# Side-chain swaps in a nanobody against a DUF1858 protein

The target is a DUF1858 domain-containing protein from Thermotogota.

Target sequence: MLSELNENMTLKEIADLHPELYEILQHFGFNLNVGKMSSLKDACKKKGLNLPEVLKTLNRKVKELNQREKEIDEAIKKRKRDF

Starting nanobody, numbered sequentially along the chain: EVQLVESGGGVVQPGGSLRLSCAASGFTSDIYRDYWYRQAAGIERELIASISQVGSTKYVDSVKGRFTISRDNSENTMYLQMNSLRAEDTGLYYCARDTFYYDSLSGRYVIDEEYWGQGTLVTVSS

Here is the predicted structure of the unmutated complex.
């Protein structure tokens, strides 16, 4: 399960967690080729973005991804490909 | 075209280490789970490790503490780090992927297809 994200995490840390989190960062216009070692807080400040809203959007996706993993676990039990 | 390609197999002495790679390409589904299996001669294929897209990992007891599964999303590549290798680890190692889709009729994610690599041979011998 993914943990709740916080403002001190770097863009790289968030992007590496899941492709859909990477996509959200791209949607906000962050340049993930340069400066991805910046914290989310600092990156939002540079872009003039509302940090609380960016963080809320990212953490809504985290909750969605964790819920999806539970459903995938149930589907795998039917196939007997689990331990 | 859809492919899983293993590499990194070889011959090592007991106690040695190997790192296997599984490069994925051509997949259109963005929802999947990845696995390592192995098969010794005359034995059915054994599931040994799995990794989810949220980084959750599971291992069969015989490899816990010795093997580590990981993924690099930017390279579309999964790895198996194998340490403290034993003769019983000898076999053909396969990577595999289950894909999933959201089924609106059931309101659930369901299994779509399963994919397999061709395997890479690991031999642990004195």
């Amino acid at each position: 399960m993914l943990s709740e994200l916080n403002e001190n995490m770097t863009l790289k840390e968030i992007a590496d967690l899941h492709p859909e989190l990477y996509e959200i960062l791209q949607h906000f216009g962050f340049n993930l080729n340069v400066g991805k070692m910046s914290s989310l807080k600092d990156a939002c400040k540079k872009k003039g973005l509302n940090l609380p809203e960016v963080l809320k959007t990212l953490n809504r996706k985290v909750k969605e991804l964790n819920q999806r993993e539970k459903e995938i676990d149930e589907a795998i039990k039917k196939r007997k490909r689990d331990f | 075209e859809v492919q899983l390609v293993e590499s990194g197999g070889g011959v090592v002495q007991p106690g040695g280490s190997l790192r296997l790679s599984c490069a994925a390409s051509g997949f259109t589904s963005d929802i999947y789970r990845d696995y390592w299996y192995r098969q010794a001669a005359g034995i059915e294929r054994e599931l040994i490790a799995s990794i989810s897209q949220v980084g959750s990992t599971k291992y069969v007891d015989s490899v816990k503490g010795r093997f580590t599964i990981s993924r690099d999303n930017s390279e579309n590549t999964m790895y198996l780090q194998m340490n403290s290798l034993r003769a019983e680890d000898t076999g053909l190692y396969y990577c595999a992927r289950d894909t999933f889709y959201y089924d609106s009729l059931s309101g659930r994610y369901v299994i779509d297809e399963e994919y397999w690599g061709q395997g890479t041979l690991v031999t642990v011998s004195s």

All structures and binding outcomes here are computed predictions, untested by experiment.

## Step 1: Y35->F

Next to the starting design, the Y35->F variant is predicted to bind about equally well. In the binder's CDR1, Y35 rests against target R81. Phenylalanine keeps that contact and also reaches target I76, so the tyrosine hydroxyl appears dispensable. The starting design remains the current lead.

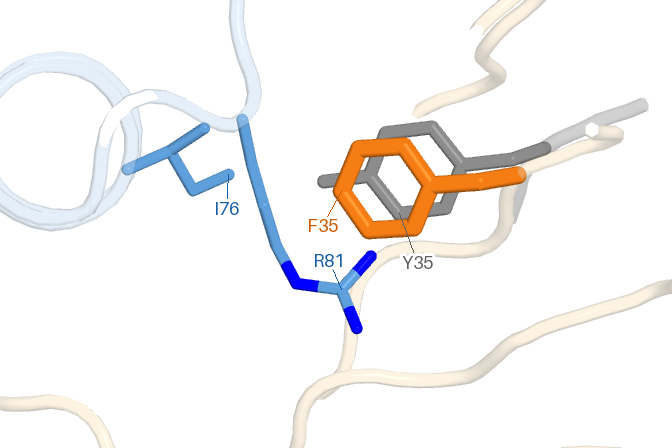
Y35->F is shown beside target I76 and R81, with the old side chain gray, the new one orange and target residues blue. The close-ups each come from a single predicted structure, whose polar contacts are dashed; the discussion ignores those that don't recur across predictions.

## Step 2: Q53->E

The binder with Q53->E is a stronger predicted hit than the current lead. In CDR2, Q53 only grazes target L17 and H18. Glutamate settles against H18, hydrogen-bonds to it and forms a salt bridge with target R68.

These gains seem to outweigh the nearby negative charge of target E20 and the loss of the contacts that binder R33 and V54 made with target E69. The swap is carried forward.

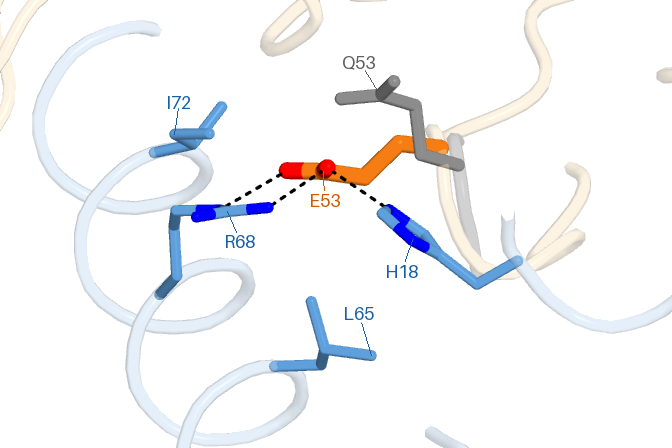
Q53->E is shown among target H18, L65, R68 and I72.

## Step 3: R33->G

Judged against the current lead, the R33->G variant's predicted hold is far looser. R33, in CDR1, forms a salt bridge with target D73 and lies against target I76, using both its charged tip and its long stem. Glycine has no side chain to do either job. Binder V54 gains contact with target E69, and binder R108 with target E71 and E74, but this apparently cannot compensate. R33 stays.

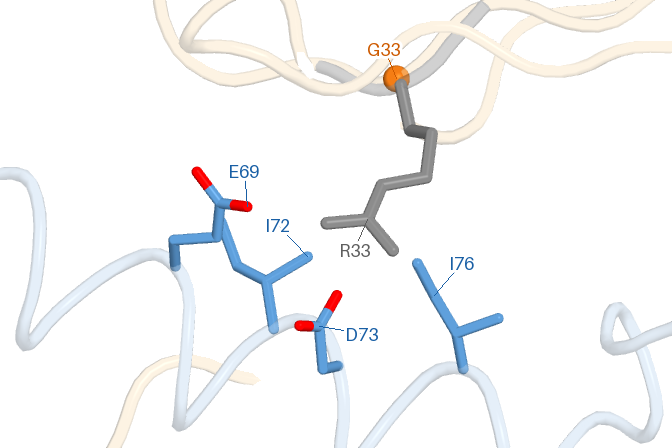
R33->G is shown with target E69, I72, D73 and I76.

## Step 4: Y32->P, D98->A and I111->R

The predicted change in binding for Y32->P, D98->A and I111->R together is an increase. Binder position 32, in CDR1, has no lasting target contact before or after. In CDR3, alanine gives up D98's salt bridge and packing with target R81, while R111 leans on target R79 as isoleucine did, now bringing like charges together.

Elsewhere, binder I31 and Y109 gain contact with target I72, while binder K58 and E114 lose salt bridges to target D82 and R81, respectively. Better packing around I72 may help, but the contacts do not clearly explain the gain, and no swap can be credited alone. All three enter the current lead.

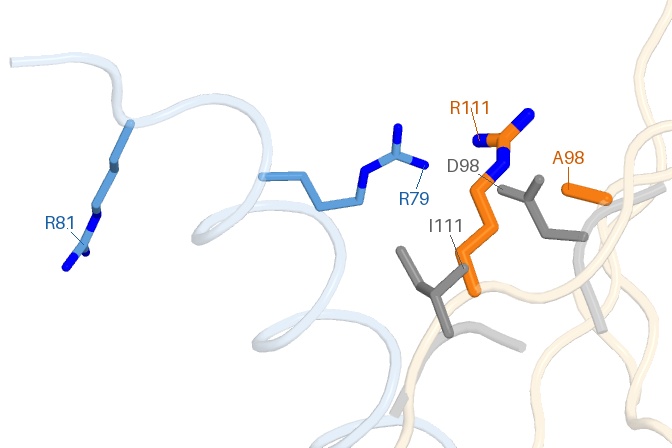
I111->R and D98->A are shown with target R79 and R81.

## Step 5: Y109->F

With Y109->F, the binder is expected to bind about as strongly as the current lead. Either ring at this CDR3 position sits against target R68, E71 and I72, suggesting that the ring does the work and the hydroxyl adds little. The lead keeps Y109.

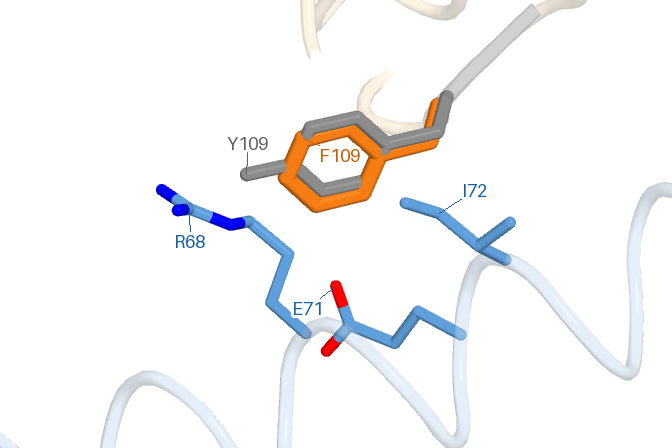
Y109->F is shown against target R68, E71 and I72.

## Step 6: R111->K

The computed consequence of R111->K is essentially preserved binding. Lysine, like arginine, touches target R79 and places a positive charge near it. The two long, basic side chains seem interchangeable at this CDR3 site, and R111 is retained.

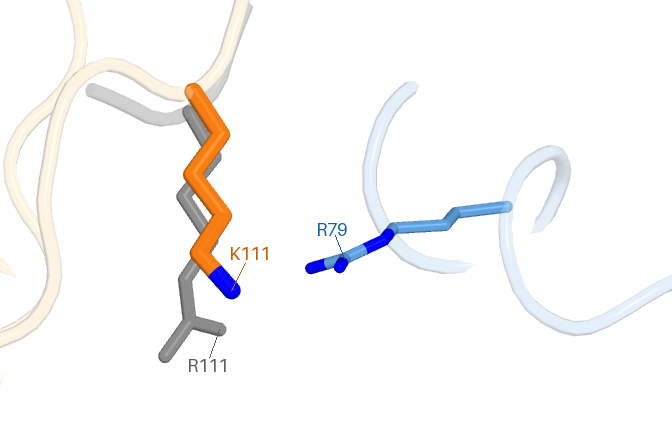
R111->K is shown next to target R79.

## Step 7: R33->S

Next to the current lead, the R33->S variant is predicted to bind far worse. In this lead, binder R33 forms salt bridges with target E69 and D73 and touches target I76. The serine variant cannot be placed reliably on the target, so its contacts are unknown. Together with the glycine result, this suggests that the acidic patch calls for arginine's reach and charge. The swap is dropped.

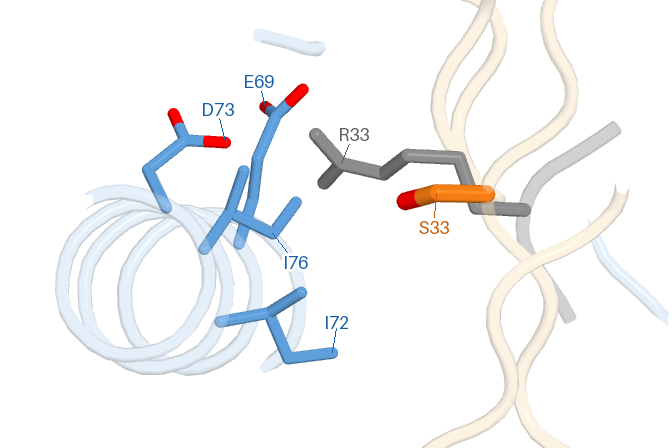
R33->S is shown with target E69, I72, D73 and I76.

## Step 8: I31->E, S56->W and Y109->D

The binder with I31->E, S56->W and Y109->D is a much weaker predicted hit than the current lead. Beforehand, I31 in CDR1 and Y109 in CDR3 cover target R68 and I72, with Y109 also meeting target E71. S56, in CDR2, hydrogen-bonds to target E69 and the backbone of target M1.

The variant has no trustworthy bound arrangement. Acidic side chains may suit the nonpolar I72 and negative E71 poorly, and tryptophan may crowd the serine's site, but these effects cannot be separated. None of the swaps is kept.

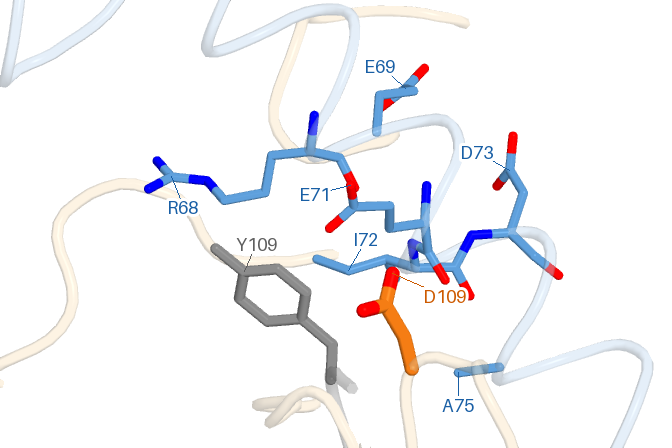
Y109->D is shown near target R68, E71 and I72, with the variant laid onto the earlier design's pose.

## Step 9: E53->L, S56->G and R108->H

Judged against the current lead, the modelled hold with E53->L, S56->G and R108->H is much looser. In CDR2, leucine still touches target H18 but loses the hydrogen bond to it and the salt bridge to target R68. Glycine gives up serine's hydrogen bonds to target M1 and E69.

In CDR3, histidine merely brushes target K78, where arginine brought a like charge close. The lost polar contacts plausibly outweigh any relief from repulsion, though each swap's share is unknown. The lead is unchanged.

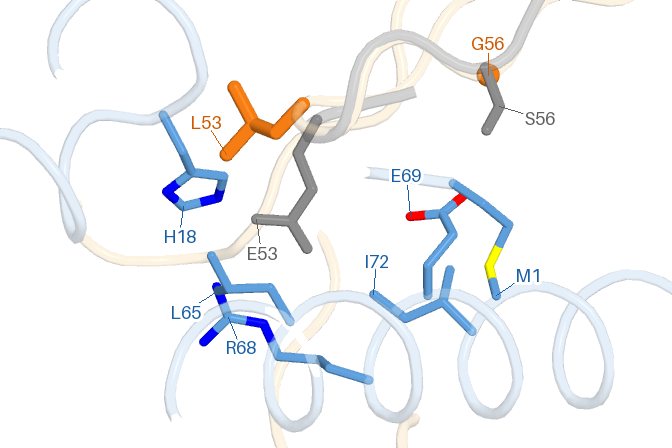
E53->L and S56->G are shown with target residues including M1, H18, R68 and E69.

## Step 10: I31->V

The predicted change in binding for I31->V is negligible. Valine is a carbon smaller but similarly branched and nonpolar, and it still reaches target R68 and I72. This CDR1 site appears to tolerate a small trim. The current lead keeps I31.

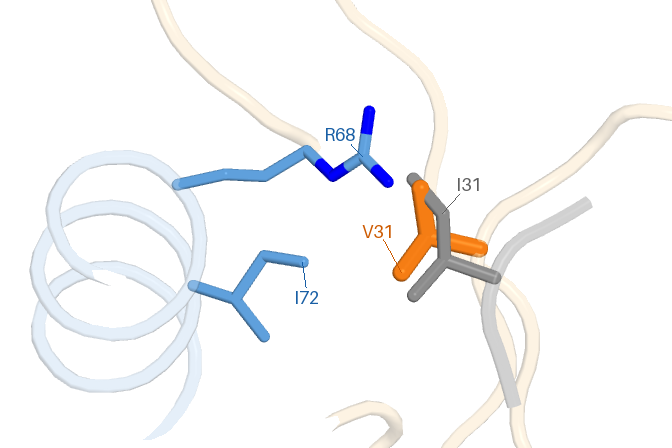
I31->V is shown beside target R68 and I72.

## Step 11: S29->F

With S29->F, the binder is expected to bind more strongly than the current lead. Neither residue at this CDR1 position makes a persistent target contact, so the contacts do not explain the gain. Phenylalanine might influence the shape of the loop that carries binder I31 and R33, but that is conjecture. The variant becomes the current lead.

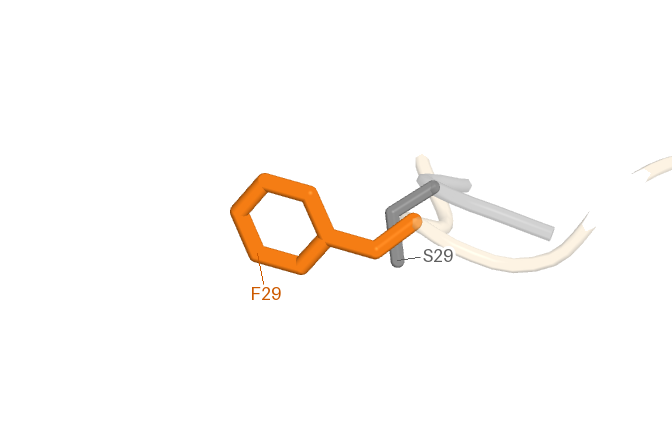
S29->F is shown with no target residue close enough to be drawn.

## Step 12: I31->Y

The computed consequence of I31->Y is greatly weakened binding. Tyrosine keeps isoleucine's contact with target R68 but loses target I72. In the binder's framework, N73 also loses a hydrogen bond to the backbone of target D16 and comes to rest on target P19. Since valine is tolerated, the large ring probably fits poorly and shifts the interface. I31 stays.

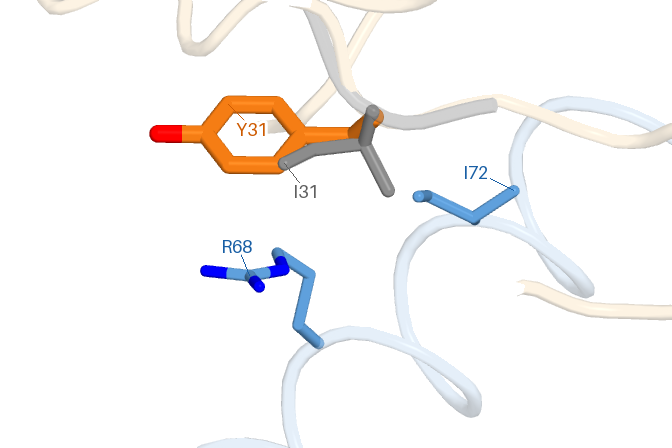
I31->Y is shown beside target R68 and I72.

## Step 13: S56->N

Next to the current lead, the S56->N variant is predicted to bind about equally well. Asparagine preserves the hydrogen bond to target E69 but loses that to the backbone of target M1, while binder R33 gains a salt bridge with E69. The M1 bond therefore looks either minor or replaceable. The lead retains S56.

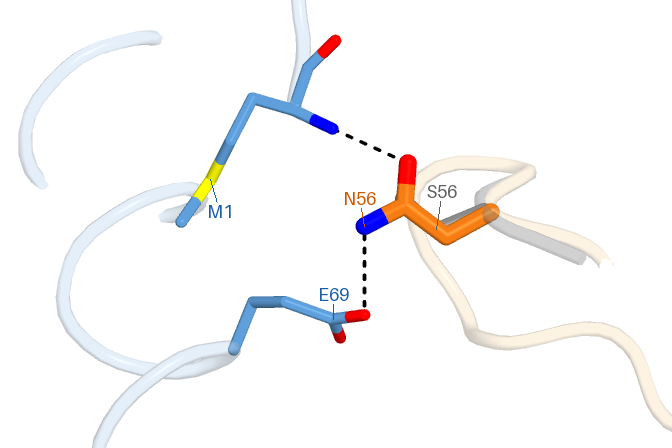
S56->N is shown with target M1 and E69.

## Step 14: E53->I

The binder with E53->I is a far weaker predicted hit than the current lead. Like leucine earlier, isoleucine touches target H18 but cannot hydrogen-bond to it or pair with target R68. Binder S52 and S56 also lose their hydrogen bonds to target E69, although binder R33 gains a salt bridge there. Nonpolar contact alone seems insufficient at this position, and E53 stays.

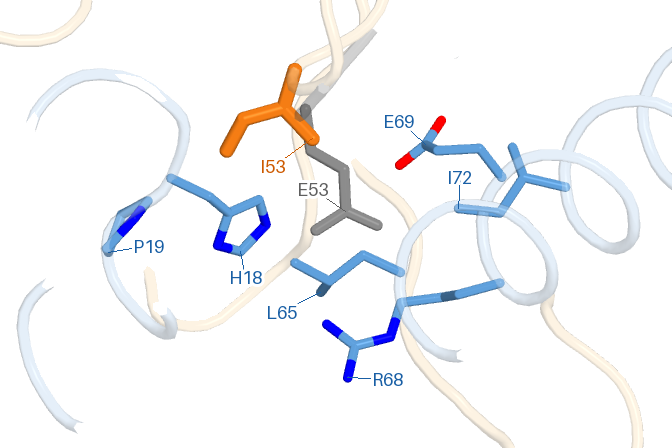
E53->I is shown among target residues including H18, R68 and E69.

## Step 15: Y35->K

Judged against the current lead, the Y35->K variant's predicted hold is neither clearly firmer nor looser. By now, binder Y35 only skims target I76. Lysine forms a salt bridge with target D82, and binder R33 and S50 gain hydrogen bonds to the backbone of target F83. These bonds may barely repay the cost of shedding water and ordering the target's terminal loop. The swap is not adopted.

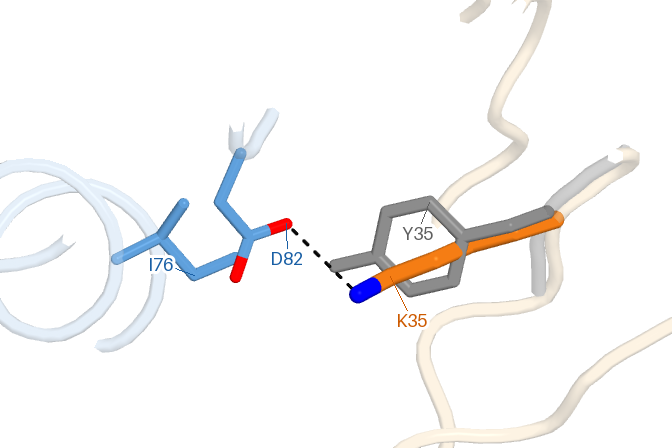
Y35->K is shown with target I76 and D82.

## Step 16: E114->D

The predicted change in binding for E114->D is essentially none. E114, in CDR3, lost its salt bridge with target R81 in step 4, and neither it nor the shorter aspartate now holds a target contact. Shortening it presumably disturbs little, and the current lead stands.

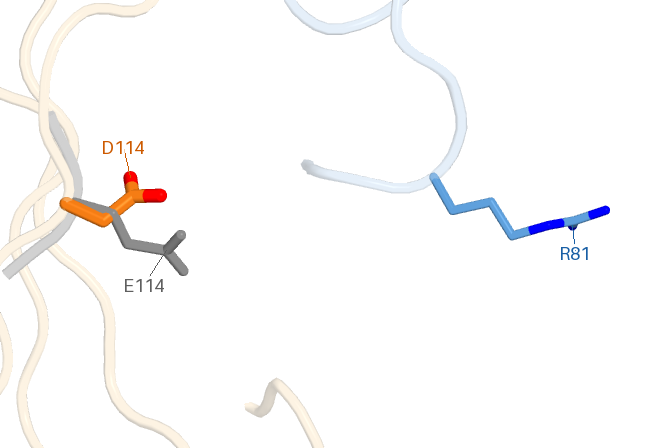
E114->D is shown with target R81.

## Step 17: Y109->F

With Y109->F, now made in a binder carrying F29, binding is expected to be about as strong as the current lead's. Phenylalanine again matches tyrosine's contacts with target R68, E71 and I72, supporting the view that the hydroxyl is optional. Y109 remains.

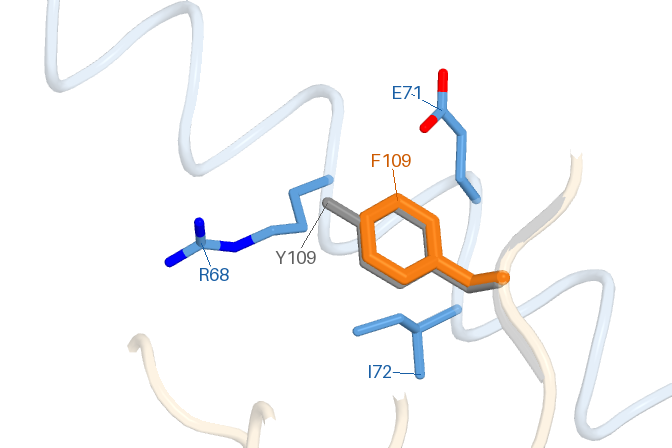
Y109->F is shown alongside target R68, E71 and I72.

## Step 18: E53->Q

The computed consequence of E53->Q is sharply weakened binding. Glutamine has nearly glutamate's shape and still touches and hydrogen-bonds to target H18, but the salt bridge with target R68 becomes an ordinary hydrogen bond. Binder S56 also loses its bond to target E69, while binder R33 gains a salt bridge there.

This reversal of step 2 suggests that the negative charge itself matters, which also fits the leucine and isoleucine variants. The current lead keeps E53.

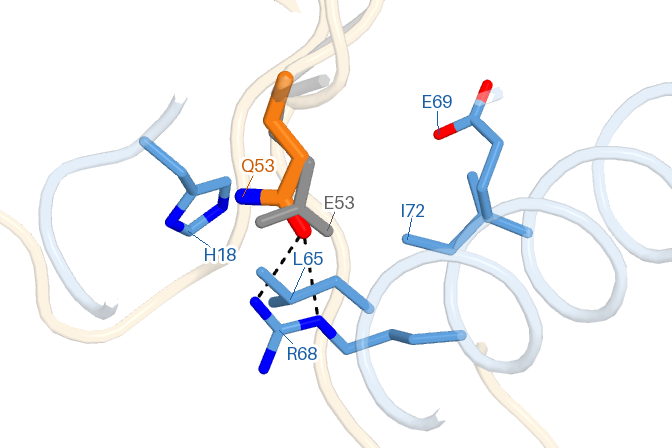
E53->Q is shown among target H18, L65, R68, E69 and I72.

## Step 19: E114->R

Next to the current lead, the E114->R variant is predicted to bind about equally well. The charge is reversed, but neither side chain engages the target steadily. As with aspartate, the position seems to lie outside the working interface. The lead is unchanged.

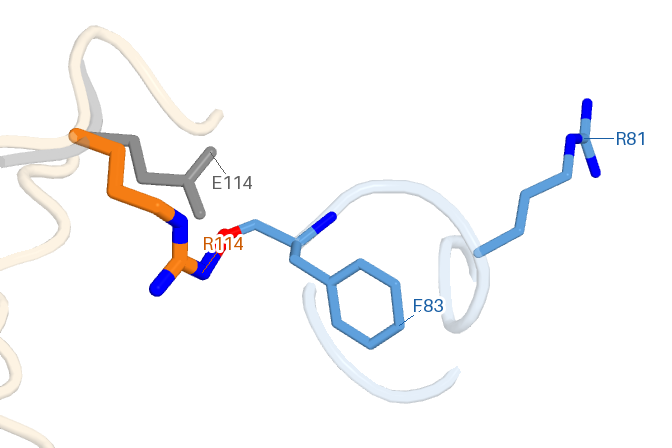
E114->R is shown with target R81 and F83.

## The resulting design

The best design overall is the lead from step 11, which carries S29->F, Y32->P, Q53->E, D98->A and I111->R. It is predicted to bind far better than the starting nanobody, and its interface is modelled with confidence.

Final sequence: EVQLVESGGGVVQPGGSLRLSCAASGFTFDIPRDYWYRQAAGIERELIASISEVGSTKYVDSVKGRFTISRDNSENTMYLQMNSLRAEDTGLYYCARATFYYDSLSGRYVRDEEYWGQGTLVTVSS

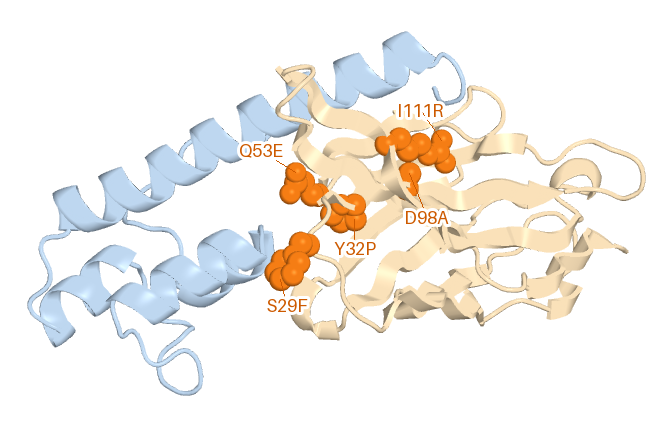
The whole final complex is shown with the target pale blue, the binder pale orange and the side chains that differ from the start as orange spheres.

## What this target wants from a binder

The predictions favor complementary charges along the target's helical surface. Binder position 53 wants glutamate, which pairs with target R68 and hydrogen-bonds to target H18. Binder position 33 wants arginine, which reaches target D73 while lying against target I76.

Around target I72, they favor well-fitted nonpolar groups: isoleucine or valine at binder position 31, and tyrosine or phenylalanine at 109. A small polar residue at binder position 56, serine or asparagine, maintains a hydrogen bond to target E69. Binder L47, V54 and F100 also supply packing, though their importance is untested. F29 and the combination of P32, A98 and R111 are worth keeping in the binder, even without a clear explanation from contacts.

The predictions argue against neutral replacements for binder E53, tiny residues at 33, a bulky ring at 31, and acids at 31 and 109 combined with tryptophan at 56. Binder positions 35 and 114 tolerate the swaps tried, but even a new salt bridge from position 35 to the target's terminal loop brings no clear predicted gain.